# Reshaping a nanobody against an Hpt domain protein

A patch of greasy side chains among acidic ones poses a chemical problem: a binder must bury the hydrophobic surface without stripping water from charges that it leaves unpaired. A largely helical site on an Hpt domain protein from Rhodobacterales presents this mixture, and here a 114-residue nanobody was edited against it. All structures and binding outcomes below came from a model's predictions, and none was measured.

Target sequence: MIDWERIEDLRREVGHKDFADVVALFFEEIDSSLPGSLDLTEPDEIRDLLHFIRGSALNLGFFELARLCEPDFFTMETGLSVEKIRPYFERLRRSYERAKAVYFQNMTL

Starting nanobody: DVQLQESGGGLVQAGGSLRLSCAASGSSGRFLLMGWWRQAPGKEREFVARIALGRRTRLADSVKGRFTISIDSAENTLALQMNRLKPEDTAVYYCFALLDGSYWGQGTQVTVSS

The predicted pose of the binder on its target:
Amino acid sequence: MIDWERIEDLRREVGHKDFADVVALFFEEIDSSLPGSLDLTEPDEIRDLLHFIRGSALNLGFFELARLCEPDFFTMETGLSVEKIRPYFERLRRSYERAKAVYFQNMTL
Amino acid sequence: DVQLQESGGGLVQAGGSLRLSCAASGSSGRFLLMGWWRQAPGKEREFVARIALGRRTRLADSVKGRFTISIDSAENTLALQMNRLKPEDTAVYYCFALLDGSYWGQGTQVTVSS
Repeated sequence: MIDWERIEDLRREVGHKDFADVVALFFEEIDSSLPGSLDLTEPDEIRDLLHFIRGSALNLGFFELARLCEPDFFTMETGLSVEKIRPYFERLRRSYERAKAVYFQNMTL
Repeated sequence: DVQLQESGGGLVQAGGSLRLSCAASGSSGRFLLMGWWRQAPGKEREFVARIALGRRTRLADSVKGRFTISIDSAENTLALQMNRLKPEDTAVYYCFALLDGSYWGQGTQVTVSS
């Protein structure tokens, strides 16, 4: 699910000509970061990754992904348990991939 | 909250150099993206350069090889080094940042005389 009003605001703010490049930047960074998330062991690395994904999600209107990346949600869902962190990041990845697919489906023009 | 303040603009002859700075203040947290857009009189605002996560850079084709974007090691200041300036570079240069939304500076005038 996407907040299309936020996407249109972002397009207006950065300019129509440059919007696709900014969105591509967010996708490239998330795509490069998520495969390694399953091996993260350092709390600071996890926090930094979630901060980045949450901010990207908010700017793209990916509001489910943004909610999943909230620090309180991460803590409550995983209890900081190593066994629960992998399923959490798999859920994050699925939310991201679904939202990205919807974004591209509506980007036919 | 978040406030962006540009500095370093001015008048320079063609072929000269300027260094723009943007100081960020207000809300905590690392910016996802910071960059520079510019607007010449009678034209739409256009992208100049951006840096993501303090390390991934992109520059507009019209400034590649002439401009460099960086973040000061103090992590509070974005910089744009502009070399071999041309009259076409004349514009108001705006600092831009993405965090939980978008933030713009007030702009600094760059004028390149022939």

Residues are numbered sequentially along each chain, without an antibody numbering scheme. Each variant was made from the running best and compared with it.

## 1. L98V

With L98V in CDR3, predicted affinity decreased. The binder's Leu98 had nestled against the target's Leu10, Phe26 and Asn59, but the valine variant could not be docked with confidence. Valine is one carbon shorter and may not have reached this mostly hydrophobic patch.

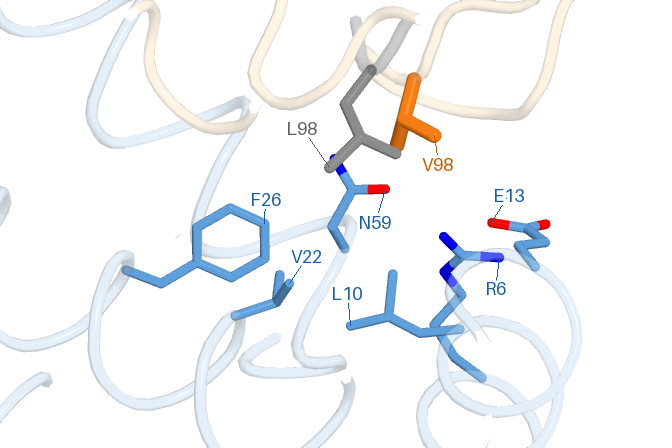
L98V is shown with the old side chain in gray, the new one in orange, and target residues including Leu10, Phe26 and Asn59 in blue. Each close-up shows one of several predicted models, with close polar atoms joined by dashes; the description keeps to bonds found in a majority of the models.

## 2. F96I

F96I, also in CDR3, came out behind in the prediction. The binder's Phe96 had rested on the target's Val14, and the new complex was too uncertain to interpret. Isoleucine is also hydrophobic, so the ring's size or flatness probably mattered.

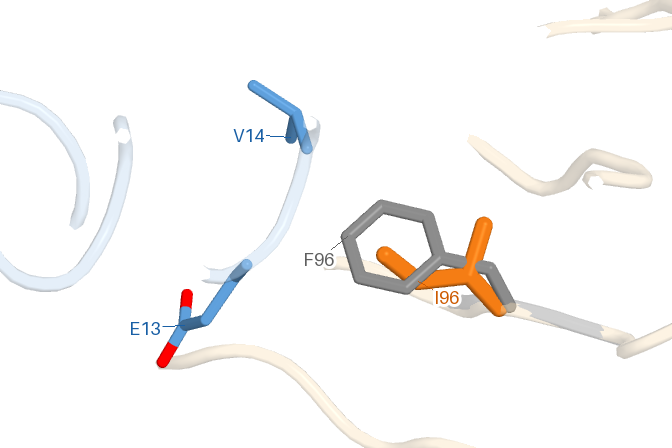
F96I is shown beside the target's Glu13 and Val14.

## 3. L53A and S102N

Pairing L53A in CDR2 with S102N in CDR3 cut predicted affinity sharply. The binder's Leu53 had lain against the target's Glu29 and Phe52, while its Ser102 hydrogen-bonded to the target's Arg6 and Glu13. Alanine offers less surface and asparagine changes the bonding geometry, but no reliable pose emerged, and either could have been responsible.

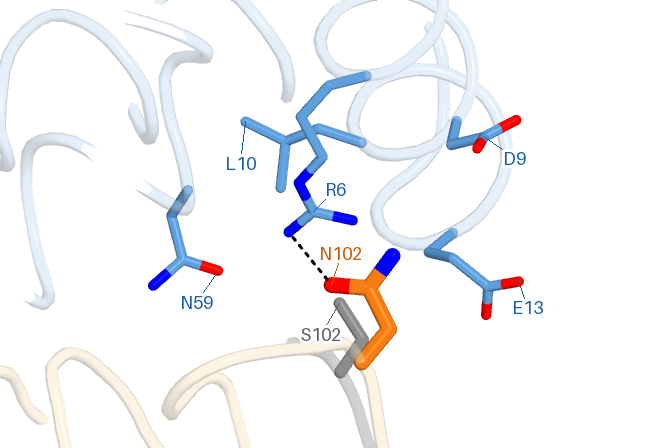
S102N is shown with nearby target residues, including Arg6 and Glu13.

## 4. L33I and R56L

The variant with L33I in CDR1 and R56L in CDR2 finished far behind in the prediction. The binder's Leu33 had made no consistent contact, whereas its Arg56 formed salt bridges with the target's Glu28 and Glu29. Losing that charge pairing is a plausible cause, though the edits were not separated and the new placement was uncertain.

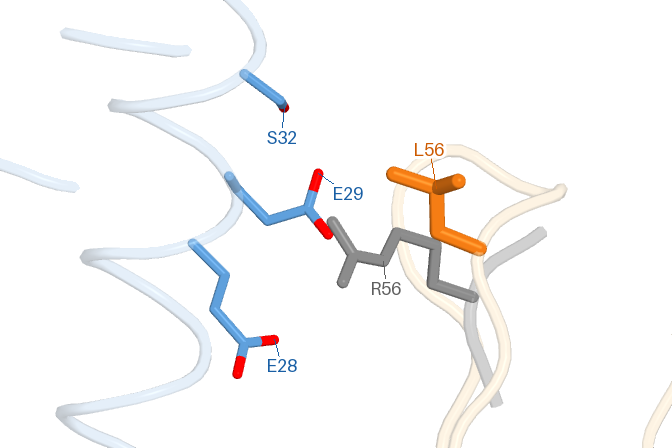
R56L is shown near the target's Glu28, Glu29 and Ser32.

## 5. R50W and L53W

Two CDR2 edits, R50W and L53W, increased predicted affinity and gave a new running best. The binder's Trp50 lay on the target's Leu25, as its arginine had, and an indole seems a better cover for leucine than a charged chain. Its Trp53 only grazed the target's Glu29, without leucine's contact with Phe52. This variant could not show which edit helped.

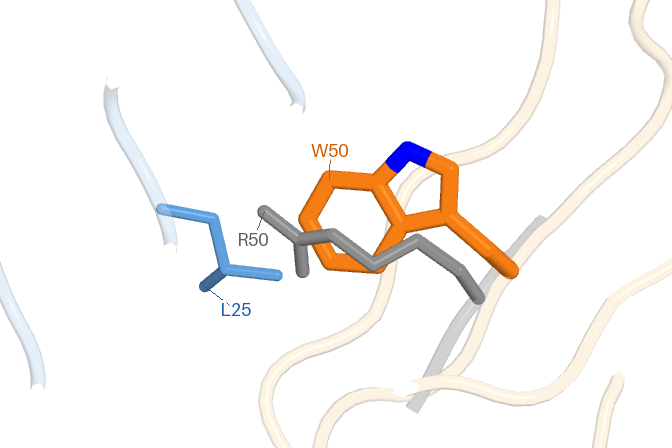
R50W is shown next to the target's Leu25.

## 6. G101R

G101R in CDR3 came out ahead in the prediction and was kept. Like the glycine, the arginine merely brushed the target's Arg6 and Asn59, so its own contacts did not explain the gain. Elsewhere, the binder's Trp53 and the backbone of its Arg30 engaged the target's His51, while its Ser102 lost the bond to the target's Arg6.

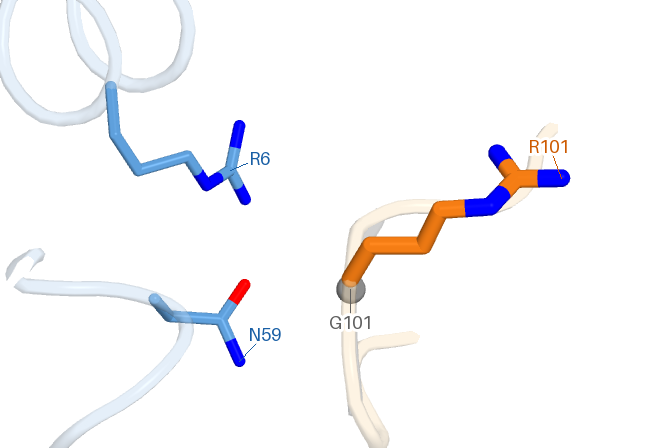
G101R is shown near the target's Arg6 and Asn59.

## 7. G54Q

Predicted affinity increased with G54Q in CDR2, and the edit joined the running best. The glycine had made no lasting contact. The binder's Gln54 lay against the target's Glu29, formed backbone-mediated hydrogen bonds with it, and also bonded to the target's Ser32 and Ser33. An amide both donates and accepts hydrogen bonds, which likely suited this polar stretch, although the binder's Leu32 lost touch with the target's Phe26.

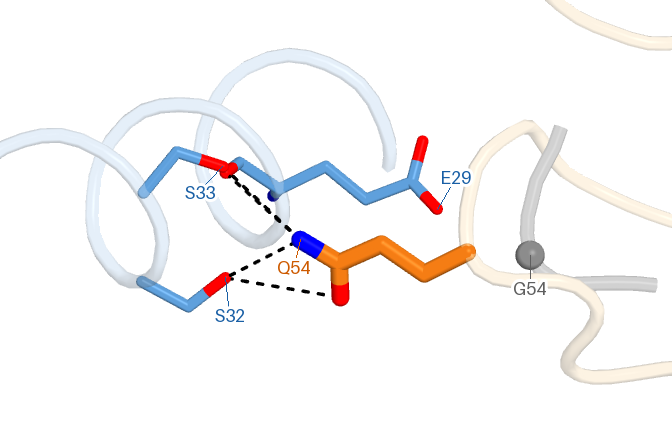
G54Q is shown with the target's Glu29, Ser32 and Ser33.

## 8. L33N and S102T

Combining L33N with S102T brought a large decrease in predicted affinity. The binder shifted on the target: position 33 moved from the target's Leu25 to Phe52, and position 102 traded the target's Glu13 for hydrogen bonds to Asn59. A polar amide in place of leucine, or threonine's extra methyl group, could have unsettled the fit.

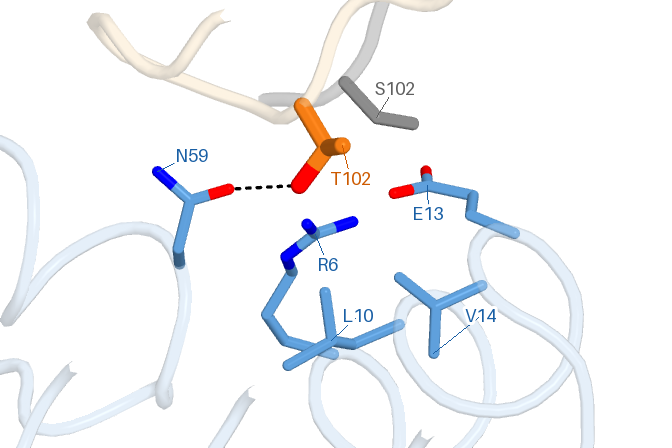
S102T is shown with target residues including Glu13 and Asn59.

## 9. W53L

The reversal W53L fell far behind in the prediction. In the running best, the binder's Trp53 now spanned the target's Asp48, His51 and Phe52, and its backbone bonded to the target's Glu29. Leucine touched only Glu29 and Phe52, and the binder's neighboring Gln54 lost bonds to the target's Glu29 and Ser32. The broad ring apparently both covered this patch and positioned the loop.

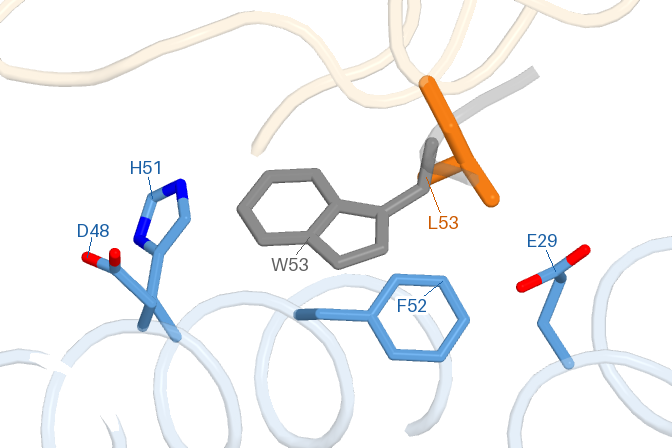
W53L is shown among the target's Glu29, Asp48, His51 and Phe52.

## 10. R101S

R101S left predicted affinity about level, so arginine stayed. Both side chains only skimmed the target's Arg6 and Asn59. The earlier gain here may therefore have come from replacing a flexible glycine, with little owed to positive charge.

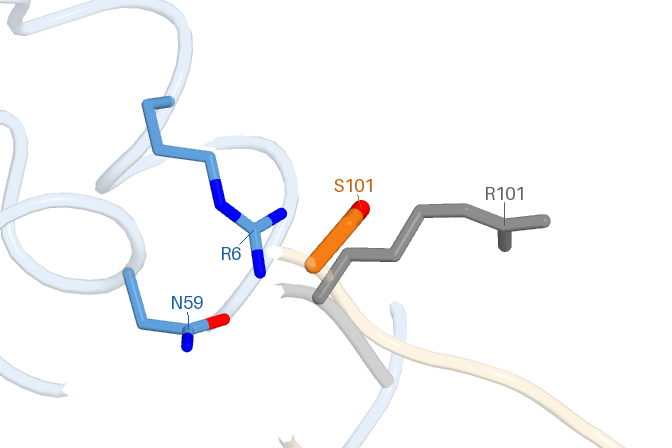
R101S is shown near the target's Arg6 and Asn59.

## 11. R58Y

R58Y in CDR2 made little difference in the prediction and was not adopted. The binder's Arg58 had formed a salt bridge with the target's Asp21, whereas tyrosine leaned on the target's Leu25. Hydrophobic contact seems to have roughly repaid the lost ion pair.

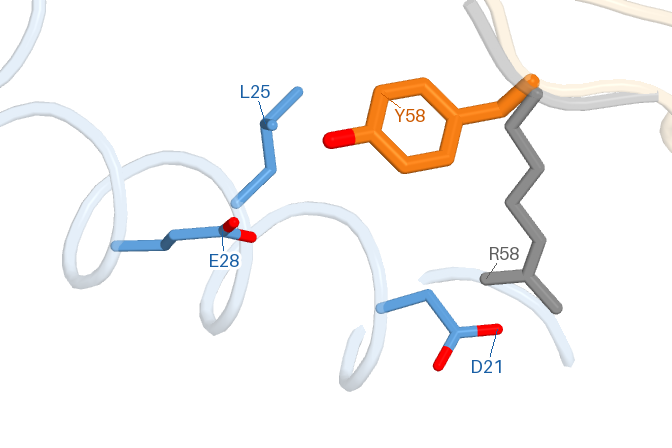
R58Y is shown with the target's Asp21, Leu25 and Glu28.

## 12. R30N and L98F

With R30N in CDR1 and L98F in CDR3, predicted affinity dropped steeply. The binder's Asn30 kept the backbone bond to the target's His51, and its Phe98 reached the target's Leu10 and Val22 as well as Phe26. However, CDR2 lost contacts with the target's Leu25, Glu29 and His51. The larger ring may have pried that loop away, though losing Arg30 could also have contributed.

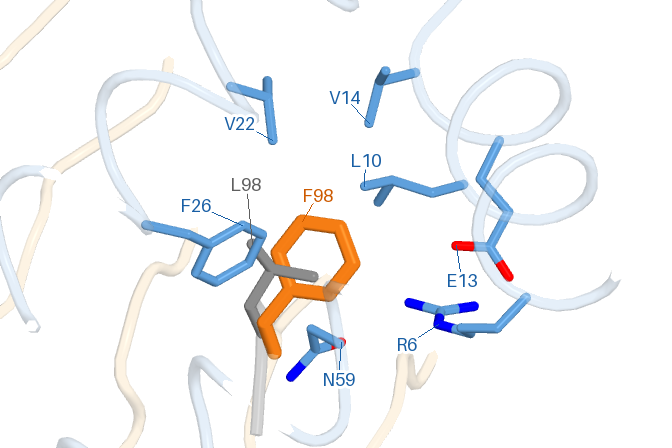
L98F is shown among target residues including Leu10, Val22 and Phe26.

## 13. W53L and Q54Y

Together, W53L and Q54Y landed far behind in the prediction. The binder's Leu53 retained only the target's Phe52, and its Tyr54 rested on the target's Glu29 with none of glutamine's hydrogen bonds. Since W53L alone had been very costly, tyrosine's share remained unclear.

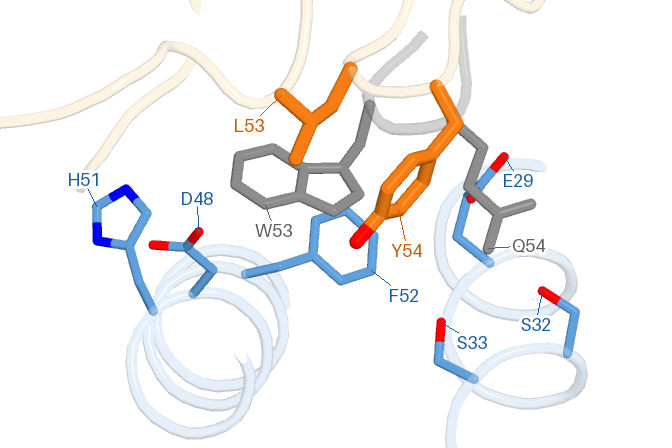
Q54Y and W53L are shown with target residues including Glu29, Ser32, Ser33 and Phe52.

## 14. G29E and R30K

The CDR1 edits G29E and R30K greatly decreased predicted affinity. The binder's Glu29 pressed on the target's His51, which glycine had hardly touched, and its Lys30 preserved the backbone bond there. Meanwhile, the binder's Trp53 lost His51 and its Gln54 lost bonds to the target's Glu29. The glutamate may have crowded out the tryptophan, but neither edit was tested alone.

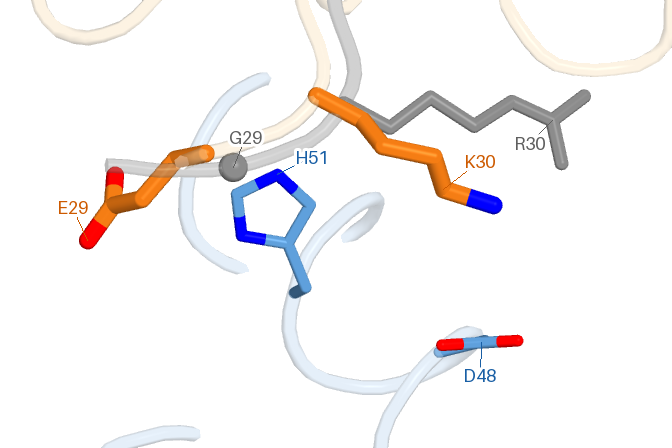
R30K and G29E are shown beside the target's Asp48 and His51.

## 15. W50S

W50S came out far behind in the prediction. The binder's Trp50 had by now covered the target's Asp21, Val22 and Leu25, whereas serine scarcely reached Leu25. The binder's Ala52 also left Leu25, suggesting that the indole had both buried hydrophobic surface and steadied CDR2.

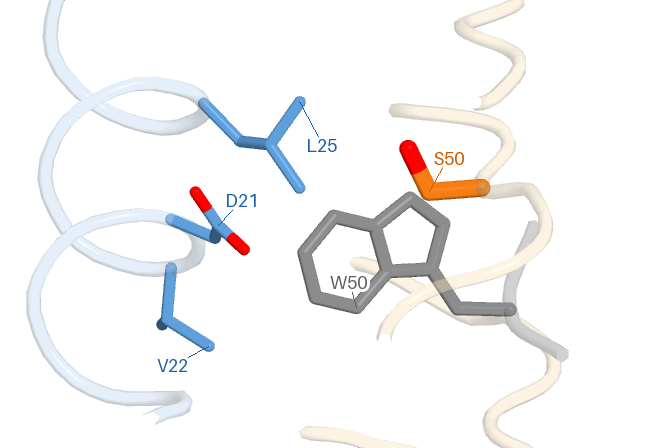
W50S is shown with the target's Asp21, Val22 and Leu25.

## 16. D100E

After D100E in CDR3, predicted affinity was essentially unchanged, and aspartate was retained. Both acids only grazed the target's Leu58 and Asn59, with glutamate also brushing its Arg6. One extra methylene apparently mattered little at this fringe.

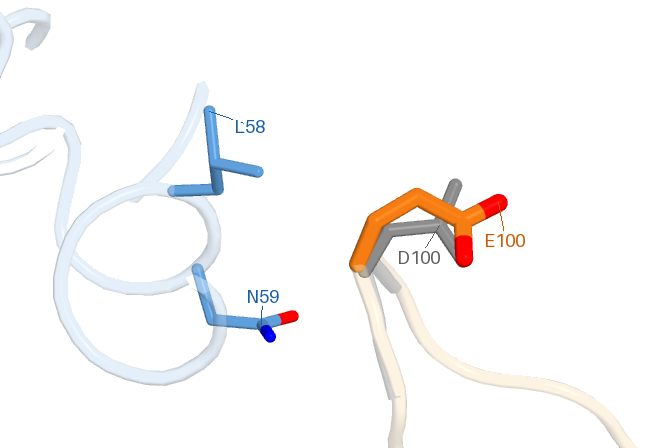
D100E is shown near the target's Leu58 and Asn59.

## The resulting design

The overall best was variant 7, carrying R50W, L53W, G54Q and G101R. It came out far ahead of the starting nanobody in the prediction, with a confidently modelled interface.

Final nanobody: DVQLQESGGGLVQAGGSLRLSCAASGSSGRFLLMGWWRQAPGKEREFVAWIAWQRRTRLADSVKGRFTISIDSAENTLALQMNRLKPEDTAVYYCFALLDRSYWGQGTQVTVSS

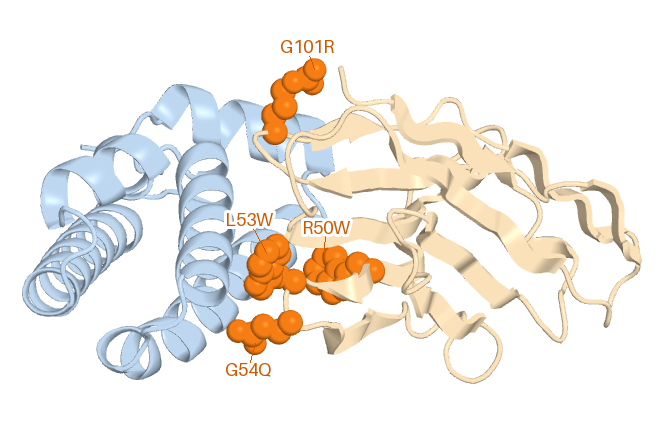
The whole final complex is shown with the target in pale blue, the binder in pale orange, and side chains that differ from the start as orange spheres.

## What this target wants

The predictions favored large aromatics in the binder's CDR2: Trp50 over the target's Asp21, Val22 and Leu25, and Trp53 over its Asp48, His51 and Phe52. Beside them, they favored a hydrogen-bonding glutamine at binder position 54, facing the target's Glu29, Ser32 and Ser33.

In CDR3, they favored keeping Phe96 on the target's Val14 and Leu98 on its Phe26. Evidence from paired edits more weakly supported the binder's Arg56 opposite the target's Glu28, its small Ser102 at the target's Glu13, and an unchanged CDR1. Binder positions 58, 100 and 101 tolerated the alternatives tried, although arginine beat glycine at 101.

The changes to avoid were those that shrank the hydrophobic anchors or loosened CDR2. New contacts at an edited position often accompanied lower predicted affinity when that loop lost its hold.